# Antibody variants against a Cryomorphaceae DUF2007 domain-containing protein

Target, a DUF2007 domain-containing protein from Cryomorphaceae: MNWVKVYSSNNLQHIELLKHILKENGIDAIVMNKQDSIYVTIGEIDLMVSVNDVLRSKKIISETKL

Starting antibody Fv, with heavy and light chains each numbered sequentially: VH: EVQLVESGGGLVQPGGSLRLSCAASGFTKIVLASSWVRQAPGKGLEWVSLIYYDDGDTYYADSVKGRFTISRDNSKNTLYLQMNSLRAEDTAVYYCARIVLDGNAVGFSVWGQGTLVTVSS VL: DIQMTQSPSSLSASVGDRVTITCQASQDVSNLLNWYQQKPGKAPKLLIYDATNLQTGVPSRFSGSGSGTDFTFTISSLQPEDIATYYCQQYYDDPYTFGQGTKVEIK

All structures and effects on binding described here are computational predictions, not measurements.

## Heavy-chain loops and neighboring light-chain sites

The first variant carries heavy D54V, at a CDR-H2 aspartate that rests against target Asn52. The swap is predicted to be harmless, and the starting design remains the running best. Valine keeps the contact, which suggests that it needs no negative charge.

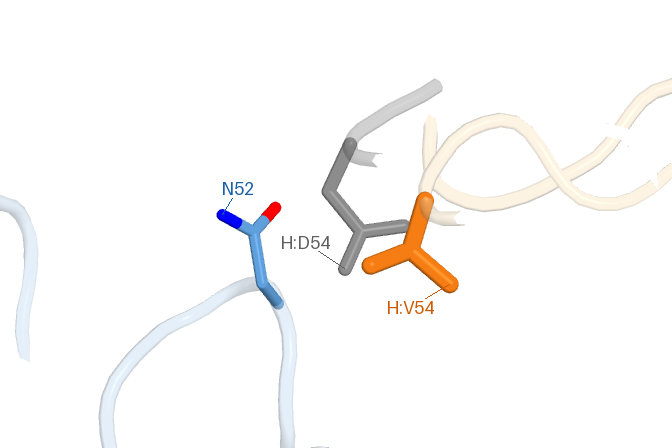
Heavy D54V beside target Asn52, with the old side chain in gray, the new one in orange and the target in blue. These views use one predicted model apiece and draw its polar contacts as dashes; the description keeps to bonds found in a majority of the models.

The next variant combines heavy D54N, heavy V106T and light N31F. Heavy Asp54 contacts target Asn52, heavy Val106 contacts target Lys58, and light Asn31 has no steady partner. It scores above the starting design and becomes the running best.

Heavy Thr106 lies against target Leu55 and Lys58 and hydrogen-bonds to the lysine. Light Phe31 covers target Lys58, Ile61 and Ser62, while heavy Asn54 only grazes Asn52. Heavy Asn104 gains hydrogen bonds to the target's Lys5 backbone and to Lys58. Light Tyr91 loses its packing, and light Tyr92 its hydrogen bond to target Glu63. The added contacts probably outweigh these losses, though no single swap can be credited.

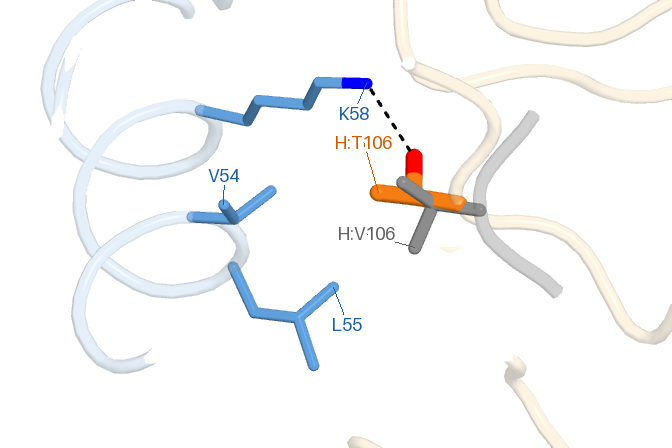
Heavy V106T with target Val54, Leu55 and Lys58.

Heavy L32P, light D50P and light Y92F come next. Heavy Leu32 sits against target Val54 and Leu55, and light Asp50 forms a salt bridge with target Lys58. Light Tyr92 touches target Ser62 and Glu63, and its backbone hydrogen-bonds to Lys59. The combination is computed to be strongly unfavorable. No reliable binding geometry emerges, perhaps because the prolines distort their loops while also removing a hydrophobic contact and a salt bridge.

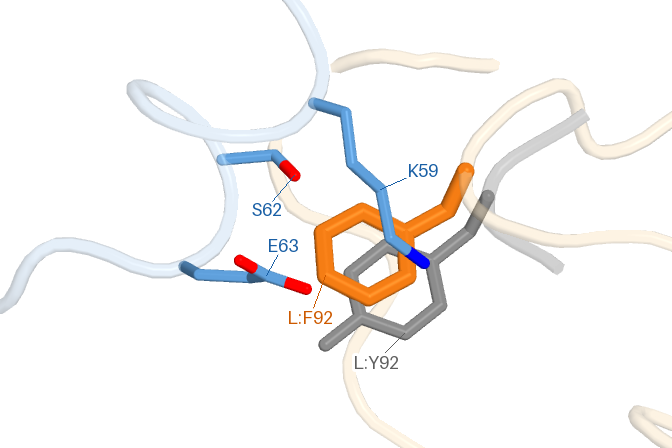
Light Y92F, overlaid on the earlier design's pose, with target Lys59, Ser62 and Glu63.

Another variant joins heavy L32V, heavy T106P and light Y92W, whose original residues line the target helix from Val54 to Glu63. It scores far below the running best and cannot be placed with confidence. Valine has less reach than leucine, proline lacks threonine's hydroxyl, and tryptophan adds bulk. Any of these could contribute.

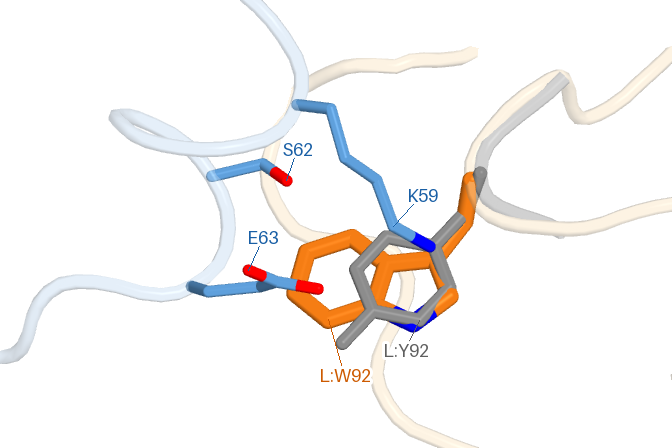
Light Y92W, overlaid on the earlier design's pose, with target Lys59, Ser62 and Glu63.

Heavy A105S changes a CDR-H3 alanine with no consistent target contact. The variant scores level with the running best and is not kept. Serine also finds no partner, which probably explains the tolerance.

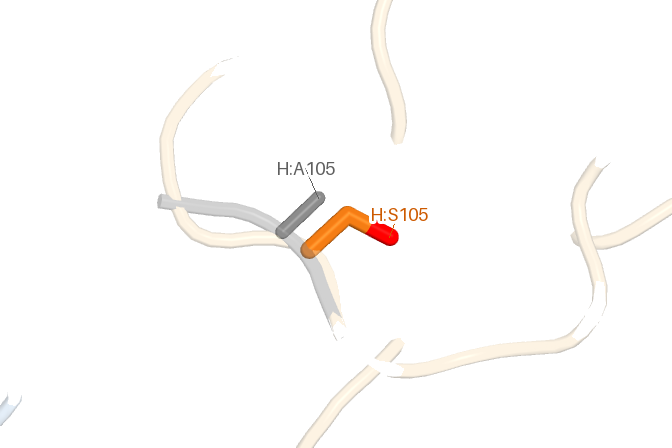
Heavy A105S, with no target residue close enough to draw.

Heavy L101F is then combined with light F31N and light L32A. Heavy Leu101 contacts target Val4 and Val51, light Phe31 covers Lys58, Ile61 and Ser62, and light Leu32 touches Lys58 and Ser62. The set is predicted to be very harmful, and its position on the target is uncertain. Shrinking two adjacent CDR-L1 side chains plausibly strips nonpolar cover from the helix, although the heavy swap may also matter.

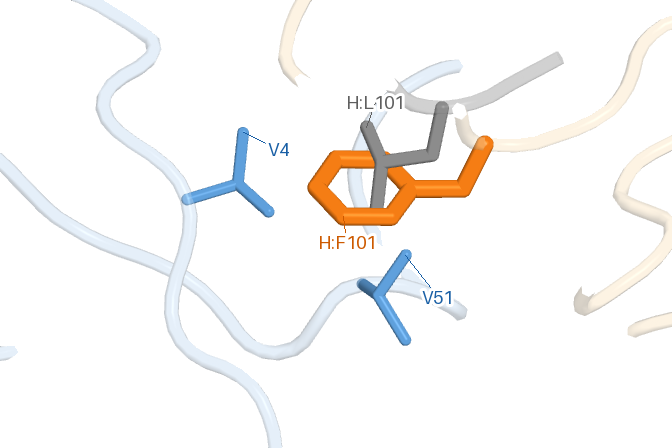
Heavy L101F with target Val4 and Val51.

Heavy I30V and heavy T106H replace an isoleucine on target Val51 and the threonine on target Leu55 and Lys58. This pair falls far below the running best, with no dependable model of the complex. Histidine may be too large for threonine's site, and valine may reach Val51 less well.

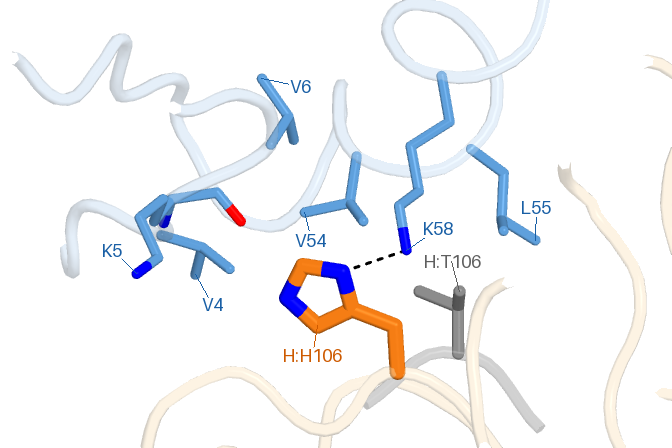
Heavy T106H with target Val4, Lys5, Val6, Val54, Leu55 and Lys58.

## CDR-L3 and the contacts along the target helix

Light Y92E replaces the tyrosine that touches target Ser62 and Glu63 and bonds to Lys59 through its backbone. The swap is computed to be favorable, making this variant the running best. Glutamate retains the backbone bond and adds a salt bridge to Lys59 and a hydrogen bond to Ser62. These polar interactions apparently outweigh repulsion from nearby Glu63.

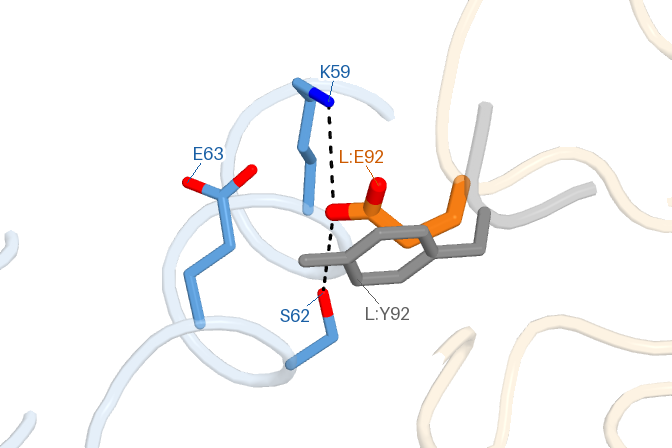
Light Y92E with target Lys59, Ser62 and Glu63.

Heavy L32F and light S30D alter the leucine on target Val54 and Leu55 and the serine on target Ser62. Together they are predicted to be very harmful, and the model settles on no trustworthy arrangement. The ring may crowd the helix, and the aspartate may add unwanted negative charge near target Glu63.

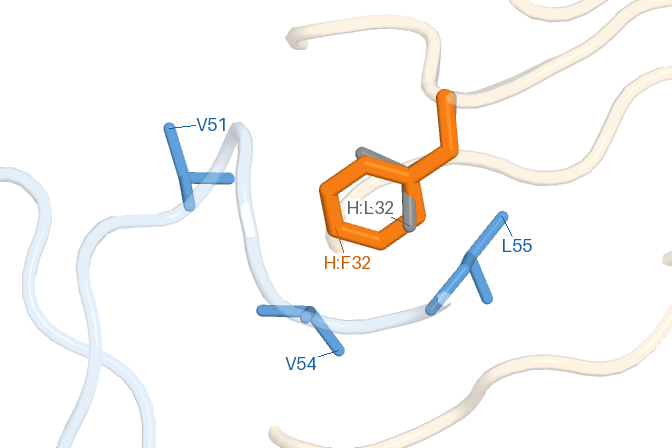
Heavy L32F with target Val51, Val54 and Leu55.

The following variant pairs heavy Y52K, at a tyrosine contacting target Leu55, with heavy F108L, at a CDR-H3 position without a steady target contact. It scores above the running best and takes its place. Heavy Lys52 still lies against Leu55, presumably through its hydrocarbon stem, and heavy Leu108 gains no partner. The contacts do not explain the improvement.

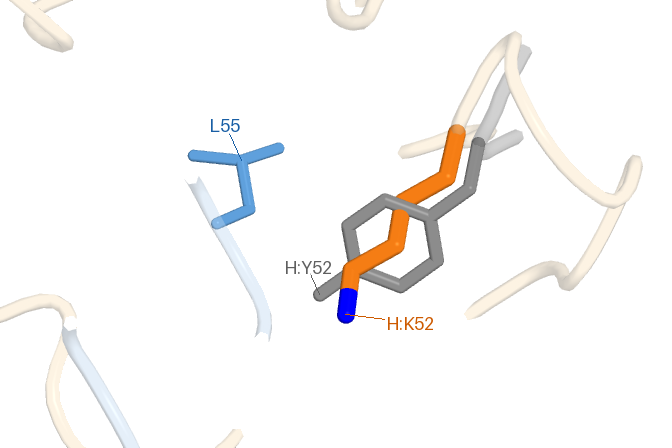
Heavy Y52K with target Leu55.

Heavy A33P and light F31D change an alanine that brushes target Leu55 and the phenylalanine over target Lys58, Ile61 and Ser62. The pair is computed to be highly unfavorable and yields no credible docked structure. Aspartate is probably a poor substitute for a ring beside Ile61, and proline may strain CDR-H1.

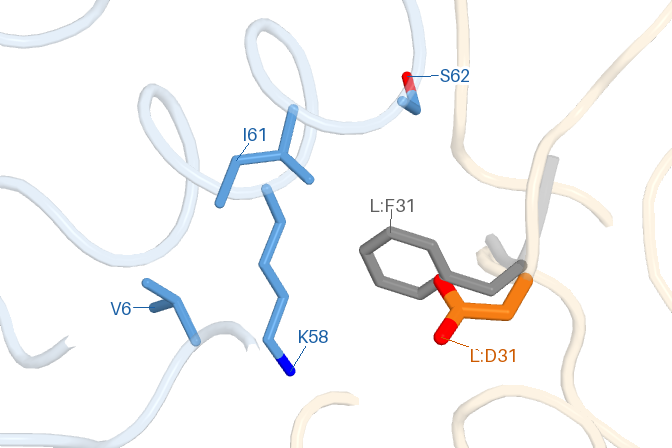
Light F31D, overlaid on the earlier design's pose, with target Val6, Lys58, Ile61 and Ser62.

Heavy L32F is now tested alone, again replacing the leucine on target Val54 and Leu55. It scores far below the running best. Phenylalanine keeps both contacts and reaches target Val51, but heavy Leu101 loses its own contact with that valine. The larger ring seems to disturb a neighbor's packing, so touching more residues need not mean a better fit.

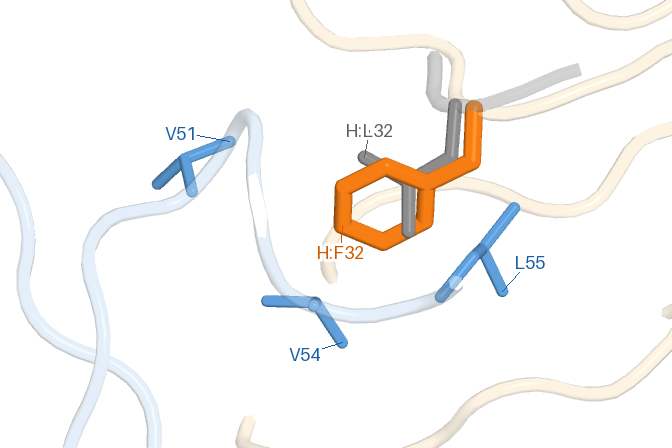
Heavy L32F with target Val51, Val54 and Leu55.

## CDR-L1, CDR-H3 and surrounding positions

One variant brings together heavy A33S, light S30F and light Y91R. Heavy Ala33 grazes target Leu55, light Ser30 contacts Ser62, and light Tyr91 grazes Lys58. The combination is predicted to be very harmful.

Light Phe30 reaches target Ser62 and Glu63, while heavy Ser33 and light Arg91 make only marginal contact. Heavy Lys52 loses target Leu55, light Phe31 loses Lys58, and light Glu92 loses its hydrogen bond to Ser62. Added bulk, or positive charge near Lys58, may shift the helix away from these partners.

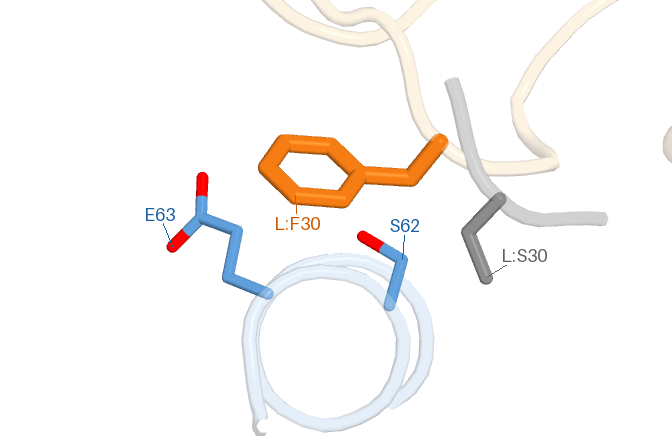
Light S30F with target Ser62 and Glu63.

Heavy L101F and light F31N return without the light Leu32 swap, replacing the leucine on target Val4 and Val51 and the ring over Lys58, Ile61 and Ser62. This variant lands far below the running best. Heavy Phe101 retains both valine contacts, but light Asn31 has no lasting partner, and heavy Asn104 loses its hydrogen bonds to target Lys5 and Lys58. Loss of the light-chain ring and a disturbed CDR-H3 are both plausible causes.

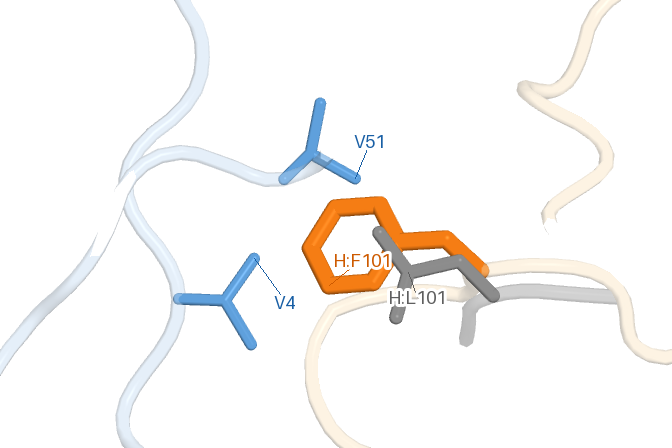
Heavy L101F with target Val4 and Val51.

Heavy T106N alone changes the threonine that touches target Leu55 and hydrogen-bonds to Lys58. It is computed to be strongly unfavorable, leaving the binding geometry unresolved. Asparagine can also form hydrogen bonds, so polarity alone appears insufficient. The site probably suits the compact, branched shape that threonine shares with the starting valine.

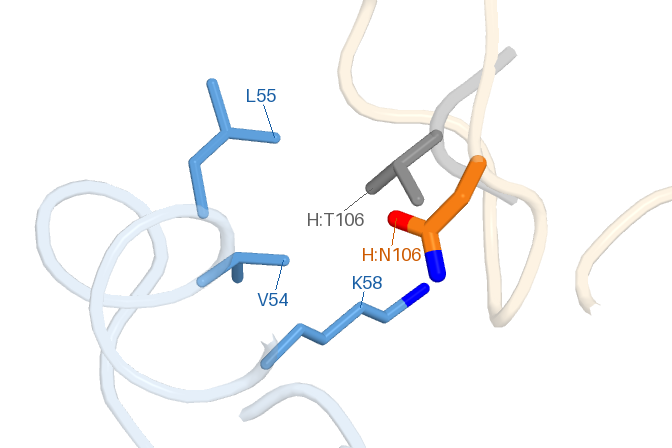
Heavy T106N, overlaid on the earlier design's pose, with target Val54, Leu55 and Lys58.

Heavy K52R, light F31E and light L32I are made together. Heavy Lys52 contacts target Leu55, light Phe31 and Leu32 both contact Lys58 and Ser62, and Phe31 also covers Ile61. The variant scores far below the running best. Arginine keeps Leu55, but light Glu31 makes no stable contact, light Ile32 retains only Lys58, and light Glu92 loses its salt bridge to target Lys59. Reduced CDR-L1 packing is a likely contributor.

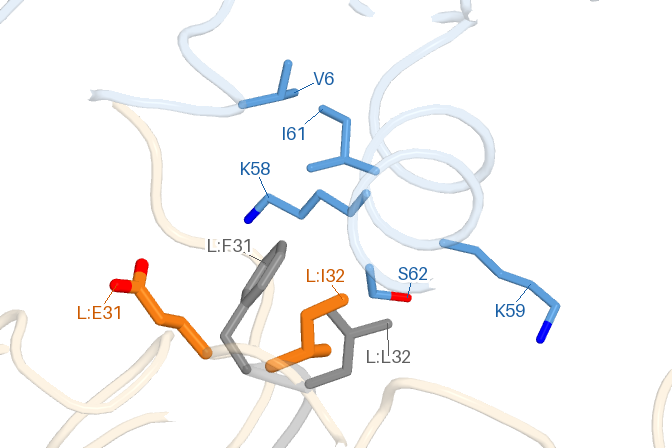
Light L32I and F31E with target Val6, Lys58, Lys59, Ile61 and Ser62.

Light D93S removes an aspartate that forms a salt bridge with target Lys59. The swap is predicted to be harmless, and the running best is unchanged. Serine only skims the lysine, but light Glu92 may provide enough charge pairing to make the aspartate dispensable.

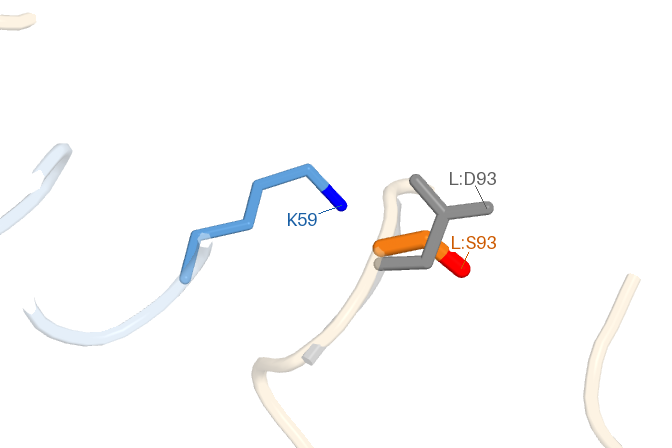
Light D93S with target Lys59.

## The complete interface

The overall best design carries heavy Y52K, D54N, V106T and F108L with light N31F and Y92E. It scores far above the starting design, and its interface is predicted with confidence.

Its sequence is: VH: EVQLVESGGGLVQPGGSLRLSCAASGFTKIVLASSWVRQAPGKGLEWVSLIKYNDGDTYYADSVKGRFTISRDNSKNTLYLQMNSLRAEDTAVYYCARIVLDGNATGLSVWGQGTLVTVSS VL: DIQMTQSPSSLSASVGDRVTITCQASQDVSFLLNWYQQKPGKAPKLLIYDATNLQTGVPSRFSGSGSGTDFTFTISSLQPEDIATYYCQQYEDDPYTFGQGTKVEIK

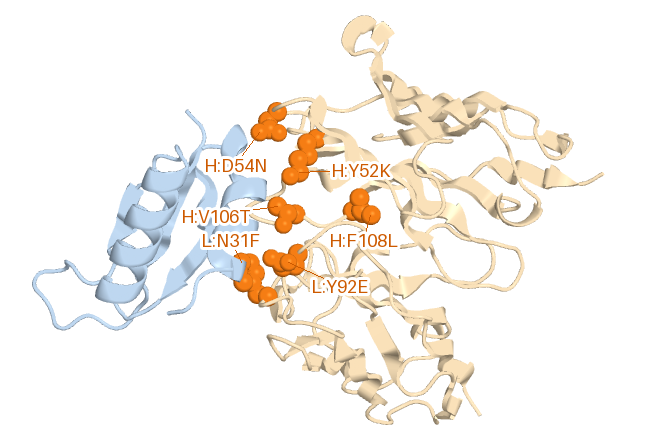
The final complex, with the target in pale blue, the antibody in pale orange and side chains that differ from the start as orange spheres.

The predictions favor a binder that follows the target's helical surface from Val51 to Glu63 and reaches the strand at Val4 and Lys5. Aliphatic side chains at heavy Ile30, Leu32 and Leu101 suit the hydrophobic patch of target Val4, Val51, Val54 and Leu55. Target Lys58 takes both packing and polar partners: a compact threonine at heavy 106, a backbone hydrogen bond from heavy Asn104 and a salt bridge from light Asp50. Farther along, the favored designs cover Lys58, Ile61 and Ser62 with light Phe31, supported by light Leu32, and pair Lys59 with glutamate at light 92. Heavy 54, heavy 105 and light 93 tolerate the single swaps tested.

The clearest choices to avoid are phenylalanine at heavy 32 and asparagine at heavy 106, each computed to be very harmful alone. The predictions also disfavor prolines in the contact loops and polar or acidic replacements for light Phe31, although these appear only alongside other swaps.